Editing a minibinder against Stage V sporulation protein S

The target was Stage V sporulation protein S from Deinococcus, and the sequence used may represent one domain of it. The site combined a helical surface, where small and hydrophobic residues lay beside charged ones, with a stretch of β-strand near the N-terminus.

Target sequence: MQLKVASHSAPKALAGAVSGLLRETPQVELQAVGPQAVNQAVKALAIARGYLEGDGIDLIVQPAFAPAQQGGVQMLLLVTAIRRL

Starting minibinder, 93 residues: DLGRVKPDDAFVFARAKIDGREVKAVAYVEKGTRISDAAALVRVDGELEAYTLEELARQGFFIYLVSGSPSDSPEERARKRARGRRLFREAVQ

In silico complex, binder last:
């Protein structure tokens, strides 16, 4: 499951999307090109932890570099749902 | 202002136009949150992207809201939520 992050993405909206996906799938990969998109993605992940708390779900993030479609590199953030009990 | 989702979480299914193409959007709206702020997931050119319903409205779209009714029994609400969750899962696959 892959989700593209735009540099102008609102962190709260992105957090809602990440939370919704993590309730249905064990992992979501965020694709971020450039420093602003990475910043929005990380902020969204922090917010998503709050949205998921009531579901007994936390998350971990594994960052990696990958080639971007337009050239250069992008940041991949592999987000894994951690279910309590 | 479209208000807030009550009494339960809701699923919104919408059709929008992005770059002259009609796309389907699906949103999971958390209980007590503003519908206009809800995150809608849209598949654009094979990639899943998140928009707010407000952003999609600016692109030009027609909202088709699928939600429970206040008059629904608890059992009816549970069935509608299960269906909405299944449809949401299918839409993001």
């Amino acid at each position: 499951m892959q989700l593209k992050v735009a540099s102008h993405s609102a962190p709260k909206a992105l957090a809602g999307a990440v939370s919704g996906l993590l309730r249905e799938t064990p992992q979501v990969e965020l694709q971020a090109v450039g420093p602003q998109a990475v910043n929005q993605a990380v902020k969204a992940l922090a917010i998503a932890r709050g949205y998921l708390e009531g579901d007994g779900i936390d998350l971990i993030v594994q960052p990696a570099f990958a080639p971007a479609q337009q050239g250069g590199v992008q940041m991949l953030l592999l987000v894994t749902a951690i279910r309590r009990l | 202002d479209l208000g807030r989702v009550k009494p339960d979480d809701a699923f919104v299914f919408a059709r929008a136009k992005i770059d002259g193409r009609e796309v389907k959007a699906v949103a999971y709206v958390e209980k007590g949150t503003r519908i206009s702020d809800a995150a809608a997931l849209v598949r654009v050119d094979g990639e899943l992207e998140a928009y707010t319903l407000e952003e999609l409205a600016r692109q030009g779209f027609f909202i088709y809201l699928v939600s429970g009714s206040p008059s629904d029994s608890p059992e009816e609400r549970a069935r509608k939520r299960a269906r909405g969750r299944r449809l949401f899962r299918e839409a993001v696959q």

On the target, the helical part of the site included Ala13, Ala17, Gly20, Leu21, Arg23, Glu24 and Tyr51. Gln2, Leu3, Lys4 and Gln31 lay in strands, with Met1 at the tip of the chain.

Nothing was measured in a lab: the structures were predicted, and each effect was judged by how the model scored the interface. A script chose the edits and applied them to the best design so far, called the template. The first template was the starting minibinder, which the model could not place on the target with confidence.

Trial 1. E30Q+R89E removed a negative charge from a binder loop and reversed a positive charge in helix 2. Neither original residue had contacts that could be trusted. The pair ranked lower and was dropped. The binder's placement stayed uncertain, and the effects of the two edits could not be separated.

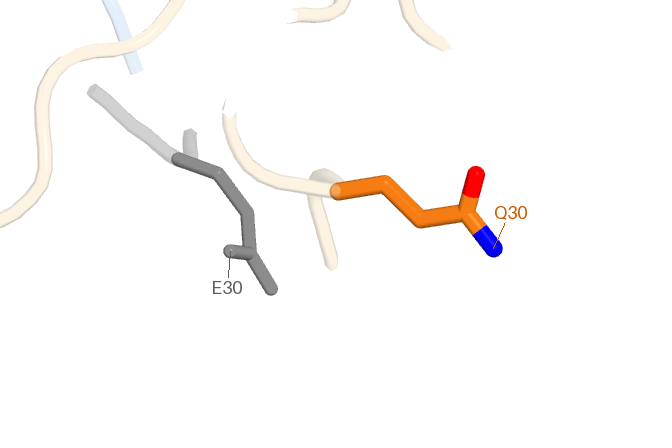
E30Q, with the old binder laid onto the new pose and no target residue near enough to draw; close-ups show old side chains in gray, new ones in orange and target residues in blue. Here and below, any dashes link polar atoms that lie close in one sampled model; the text counts only contacts that most of the models share.

Trial 2. F88S exchanged a large aromatic residue in the binder's helix 2, with no known partner, for a small polar one. The edit was predicted to be deleterious and was not kept. Serine offers far less nonpolar surface, but without a dependable complex the loss could not be traced to a contact.

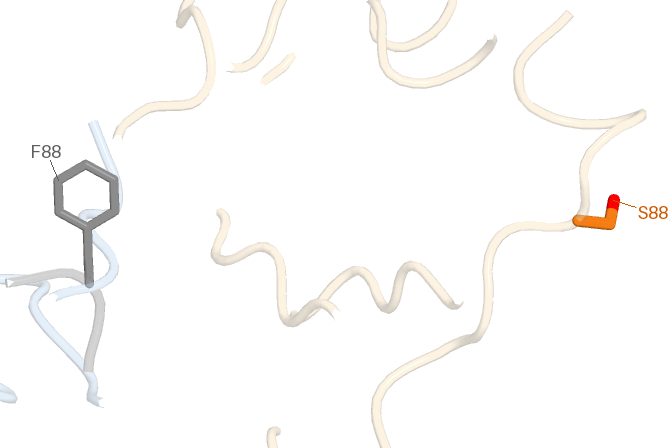
F88S, with the old binder laid onto the new pose and no target residue in drawing range.

Trial 3. R85N put a short, neutral amide in place of Arg85, another helix 2 residue whose contacts were unresolved. The variant was inferior by the score, so arginine stayed. Docking remained unclear, though asparagine's poor fit to helices may have contributed.

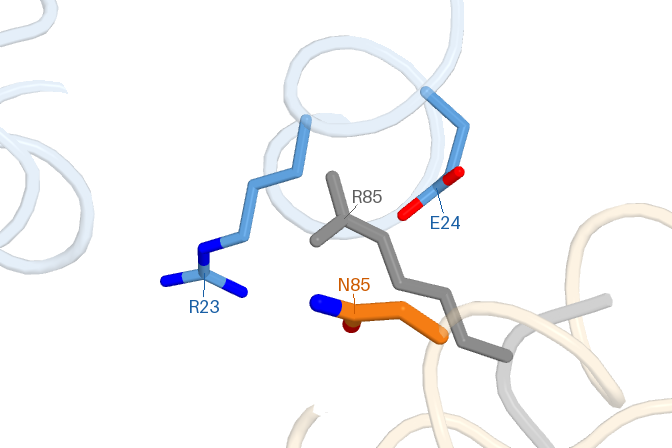
R85N, shown with target Arg23 and Glu24.

Trial 4. L41W+T52A enlarged a hydrophobic side chain in binder strand 3 and trimmed a polar one in strand 4. What either had touched was unknown. The predicted effect was negative, and the template was unchanged. No reliable arrangement emerged to explain the result or to single out either edit.

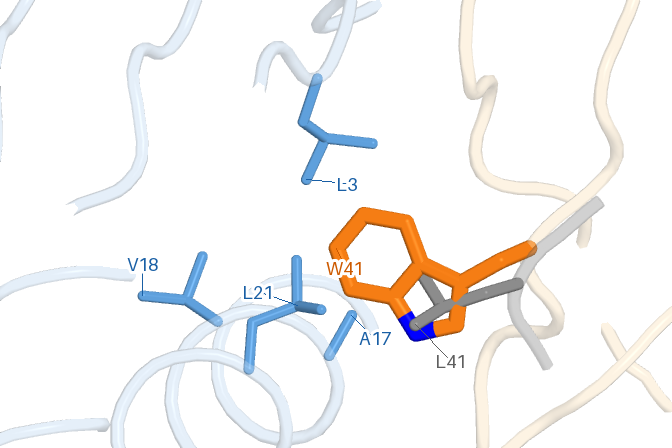
L41W, shown with target Leu3, Ala17, Val18 and Leu21.

Trial 5. A50V added branched bulk to binder strand 4, where Ala50 had no established contacts. The edit was predicted to be neutral and was not adopted. The position seemed to tolerate valine, but the binder still lacked a convincing place on the target.

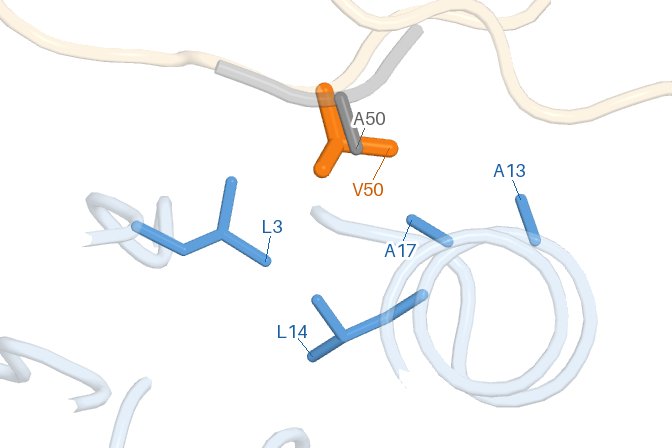
A50V, shown with target Leu3, Ala13, Leu14 and Ala17.

Trial 6. A50G took the same alanine the other way, removing its methyl group. This variant ranked lower and was discarded, its orientation still in doubt. Since valine had been tolerated, one plausible reading was that glycine's flexibility loosened the strand.

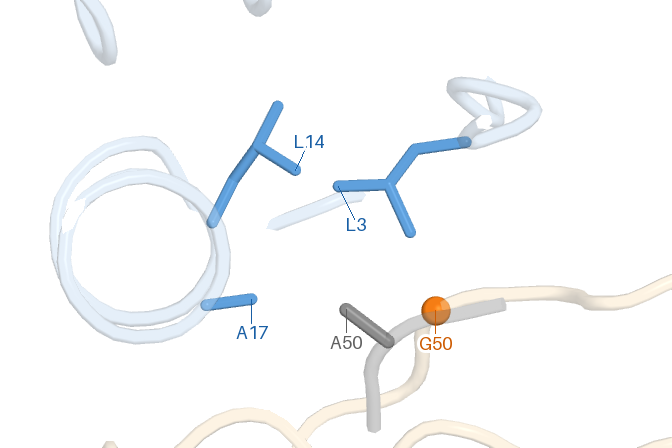
A50G, shown with target Leu3, Leu14 and Ala17.

Trial 7. T52S kept the hydroxyl of binder Thr52, a strand 4 residue with no assigned partner, while removing its methyl. The design ranked about level with the template, which was retained. The methyl appeared to matter little, at least while the complex remained so poorly defined.

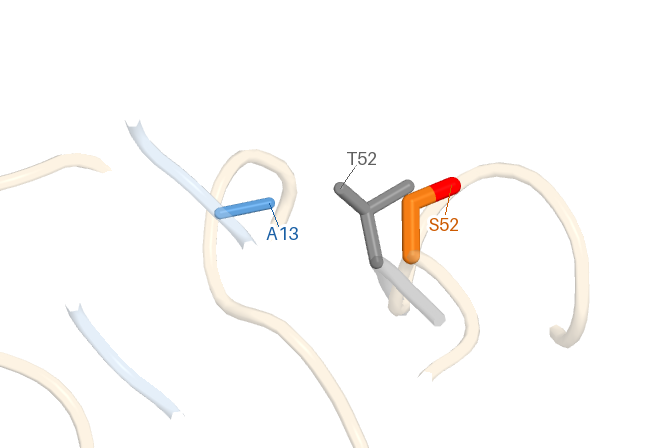
T52S, shown with target Ala13.

Trial 8. E47V replaced an acidic residue in binder strand 4, its contacts likewise undetermined, with a compact hydrophobic one. The variant was far superior by the score and became the template. The model now placed the binder confidently, with Val47 just grazing target Gln2, Lys4 and Gln31. Such light contact hardly explained so large a gain. Valine strongly favors β-structure, so it may have steadied strand 4 in a shape suited to lying alongside the target's strand.

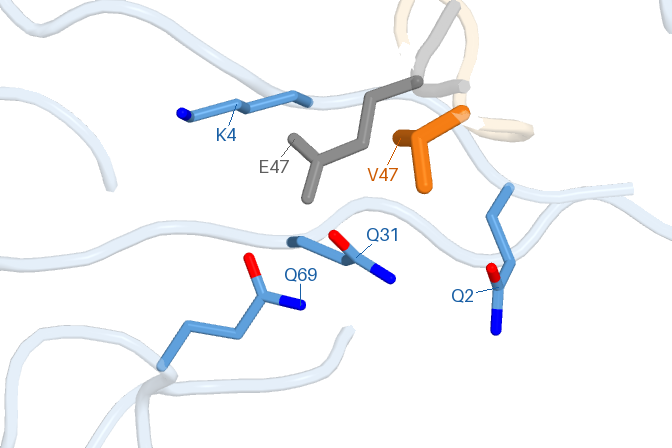
E47V, shown with target Gln2, Lys4, Gln31 and Gln69.

Trial 9. D37N neutralized a binder loop residue that only brushed target Ala13, while keeping its size and shape. The edit was predicted to be beneficial and was carried forward. Asn37 made the same faint contact, and binder Arg85 lost a hydrogen bond to the backbone of target Arg23. The contacts did not account for the improvement, although a neutral amide may have been easier to accommodate than a charge beside a nonpolar patch.

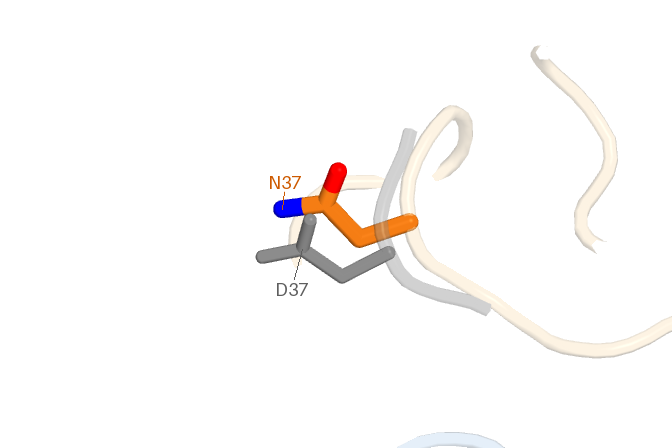
D37N, with no target residue close enough to be drawn.

Trial 10. E49Q removed the charge from Glu49 in binder strand 4, which rested against target Lys4. It was predicted to destabilize the complex, so glutamate was retained. Gln49 still lay against the lysine, and binder Ala39 gained contact with target Ala17. No salt bridge had been modelled for Glu49, but a looser attraction to the positive lysine could have been lost with the charge.

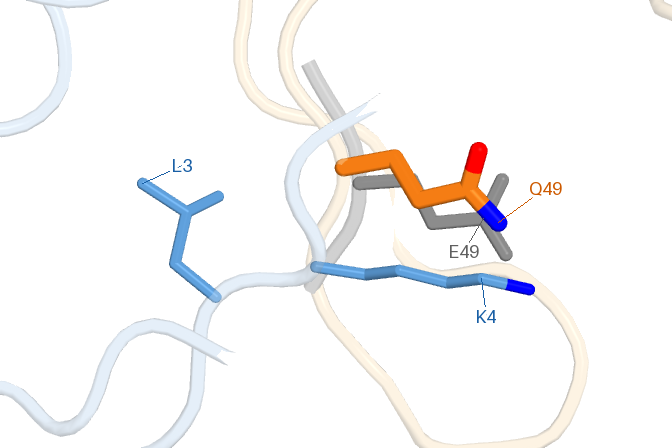
E49Q, shown with target Leu3 and Lys4.

Trial 11. L41I+F88S altered two hydrophobic binder residues facing the target helix. Leu41 in strand 3 sat against target Ala17 and Leu21, while Phe88 in helix 2 covered target Gly20 and Glu24. The pair ranked far lower and was rejected. The model could no longer settle on a placement. Losing the ring was a plausible cause, given trial 2, but isoleucine's different branching might also have fitted poorly, and neither edit was tested alone on this template.

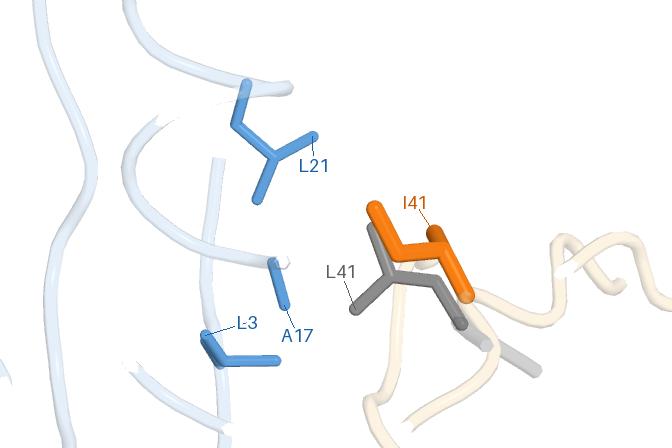
L41I, shown with target Leu3, Ala17 and Leu21.

Trial 12. F88Q swapped the ring lying over target Gly20 and Glu24 for a flexible polar side chain. The predicted effect was strongly negative, and Phe88 stayed. Gln88 formed a hydrogen bond to the backbone of target Gly20, and binder Leu41 picked up contact with target Leu3, but these did not compensate. Glycine leaves a shallow hollow on a helix that a flat ring can cover well, which would explain why neither glutamine nor serine stood in for phenylalanine.

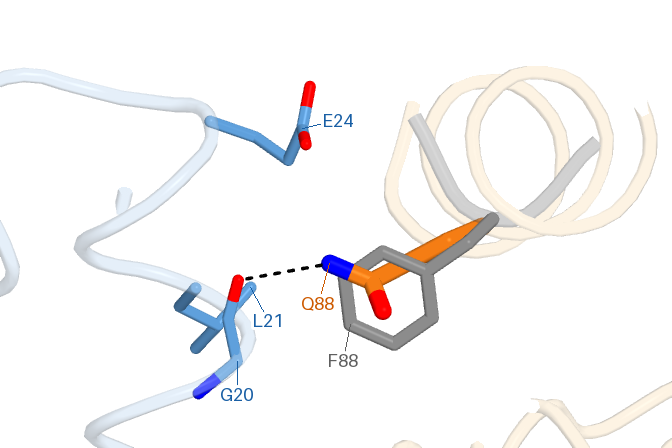
F88Q, shown with target Gly20, Leu21 and Glu24.

Trial 13. L41N introduced an amide of roughly leucine's shape where binder Leu41 met target Ala17 and Leu21. It was predicted to be highly deleterious and was set aside. The binder again lost its well-defined position. Burying an amide against hydrocarbon sacrifices hydrogen bonds to water without replacing them, so this spot probably needed a nonpolar side chain. The best shape remained open, because tryptophan and isoleucine had been tried only alongside other edits.

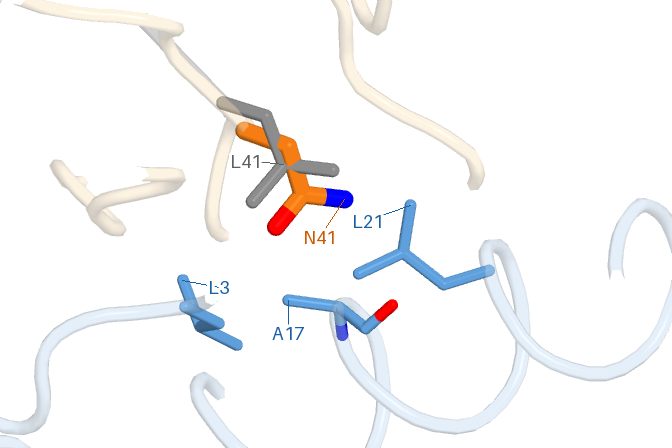
L41N, with the variant laid onto the earlier design's pose, shown with target Leu3, Ala17 and Leu21.

Trial 14. P7D+Y28R added an acid to a binder loop and a base to strand 2. Pro7 had made no consistent contact, whereas Tyr28 leaned on target Gly20 and Arg23. The pair ranked higher and became the template. Asp7 found no lasting partner either. Arg28 kept the tyrosine's contacts and formed a salt bridge with target Glu24, despite lying near the positive charge of target Arg23. Elsewhere, binder Asp9 gained a salt bridge to that arginine, and binder Arg89 settled against target Glu24. Better charge pairing probably outweighed the repulsion, though neither edit could be credited alone.

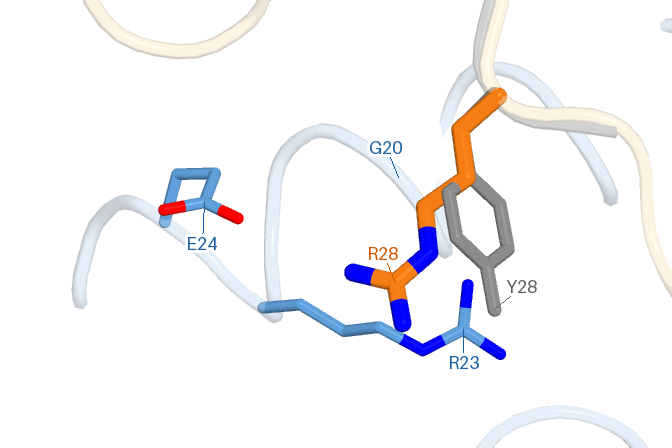
Y28R, shown with target Gly20, Arg23 and Glu24.

Trial 15. E30L placed a hydrophobic side chain in the binder loop where Glu30 formed a salt bridge with target Arg23 and touched target Tyr51. The variant was far inferior by the score and was not kept. Leu30 still reached Tyr51, but the salt bridge was gone. Target Ala17 also lost contact with binder Leu41 and met binder Ala39 instead. The acid likely mattered for pairing with target Arg23, perhaps especially with binder Arg28 now close to that positive charge.

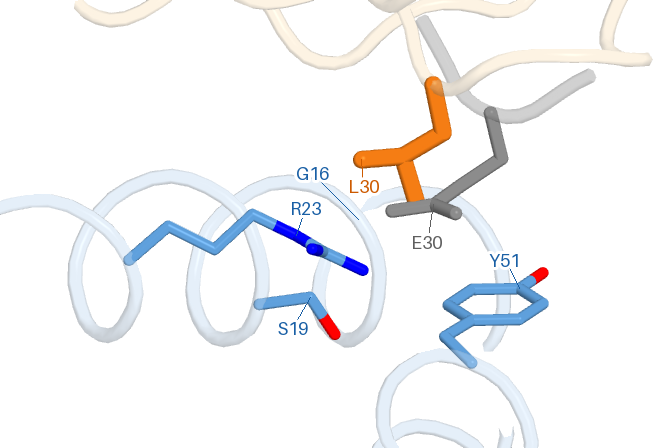
E30L, shown with target Gly16, Ser19, Arg23 and Tyr51.

Trial 16. R89E reversed the charge of Arg89 in binder helix 2, which lay against target Glu24 and formed a salt bridge with it. The edit was predicted to destabilize the complex greatly, and arginine was retained. No trustworthy docking remained. Turning an attraction into repulsion between acids was the likely reason, consistent with trial 1, although the edit had not been isolated there.

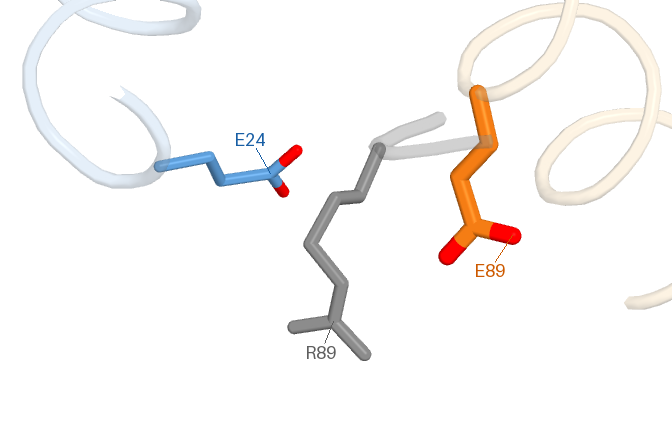
R89E, shown with target Glu24.

The best design overall was the template from trial 14, carrying P7D+Y28R+D37N+E47V. It ranked far higher than the starting minibinder, and its interface was predicted with confidence.

Final sequence: DLGRVKDDDAFVFARAKIDGREVKAVARVEKGTRISNAAALVRVDGVLEAYTLEELARQGFFIYLVSGSPSDSPEERARKRARGRRLFREAVQ

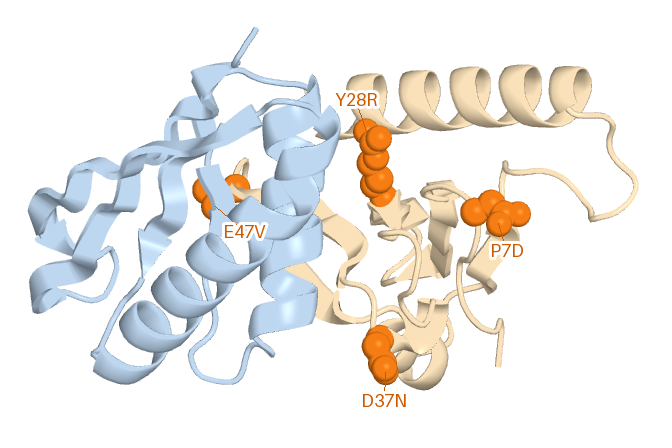
The whole final complex, with the target in pale blue, the binder in pale orange and side chains that differ from the start as orange spheres.

Against the target helix, the predictions favored nonpolar cover: an aliphatic residue such as binder Leu41 on target Ala17 and Leu21, and an aromatic ring such as binder Phe88 over target Gly20. Binder Ala39 on target Ala13, and binder Val92 on target Met1 and Leu21, extended that surface, though neither was edited.

Along the target strand, they favored a matching binder strand, with valine at position 47 and an acid at 49 beside target Lys4. Between them, the untested Leu48 made backbone hydrogen bonds with target Gln2 and Lys4, while its side chain nestled against target Met1, Leu3 and Leu21.

Around this core, the predictions favored complementary charges, with binder Asp9 and Glu30 facing target Arg23, and binder Arg28, Arg85 and Arg89 facing target Glu24. They argued against polar replacements at binder positions 41 and 88, removing the acid at 30 or 49, placing an acid at 89 and, on weaker structural evidence, glycine at 50 or asparagine at 85.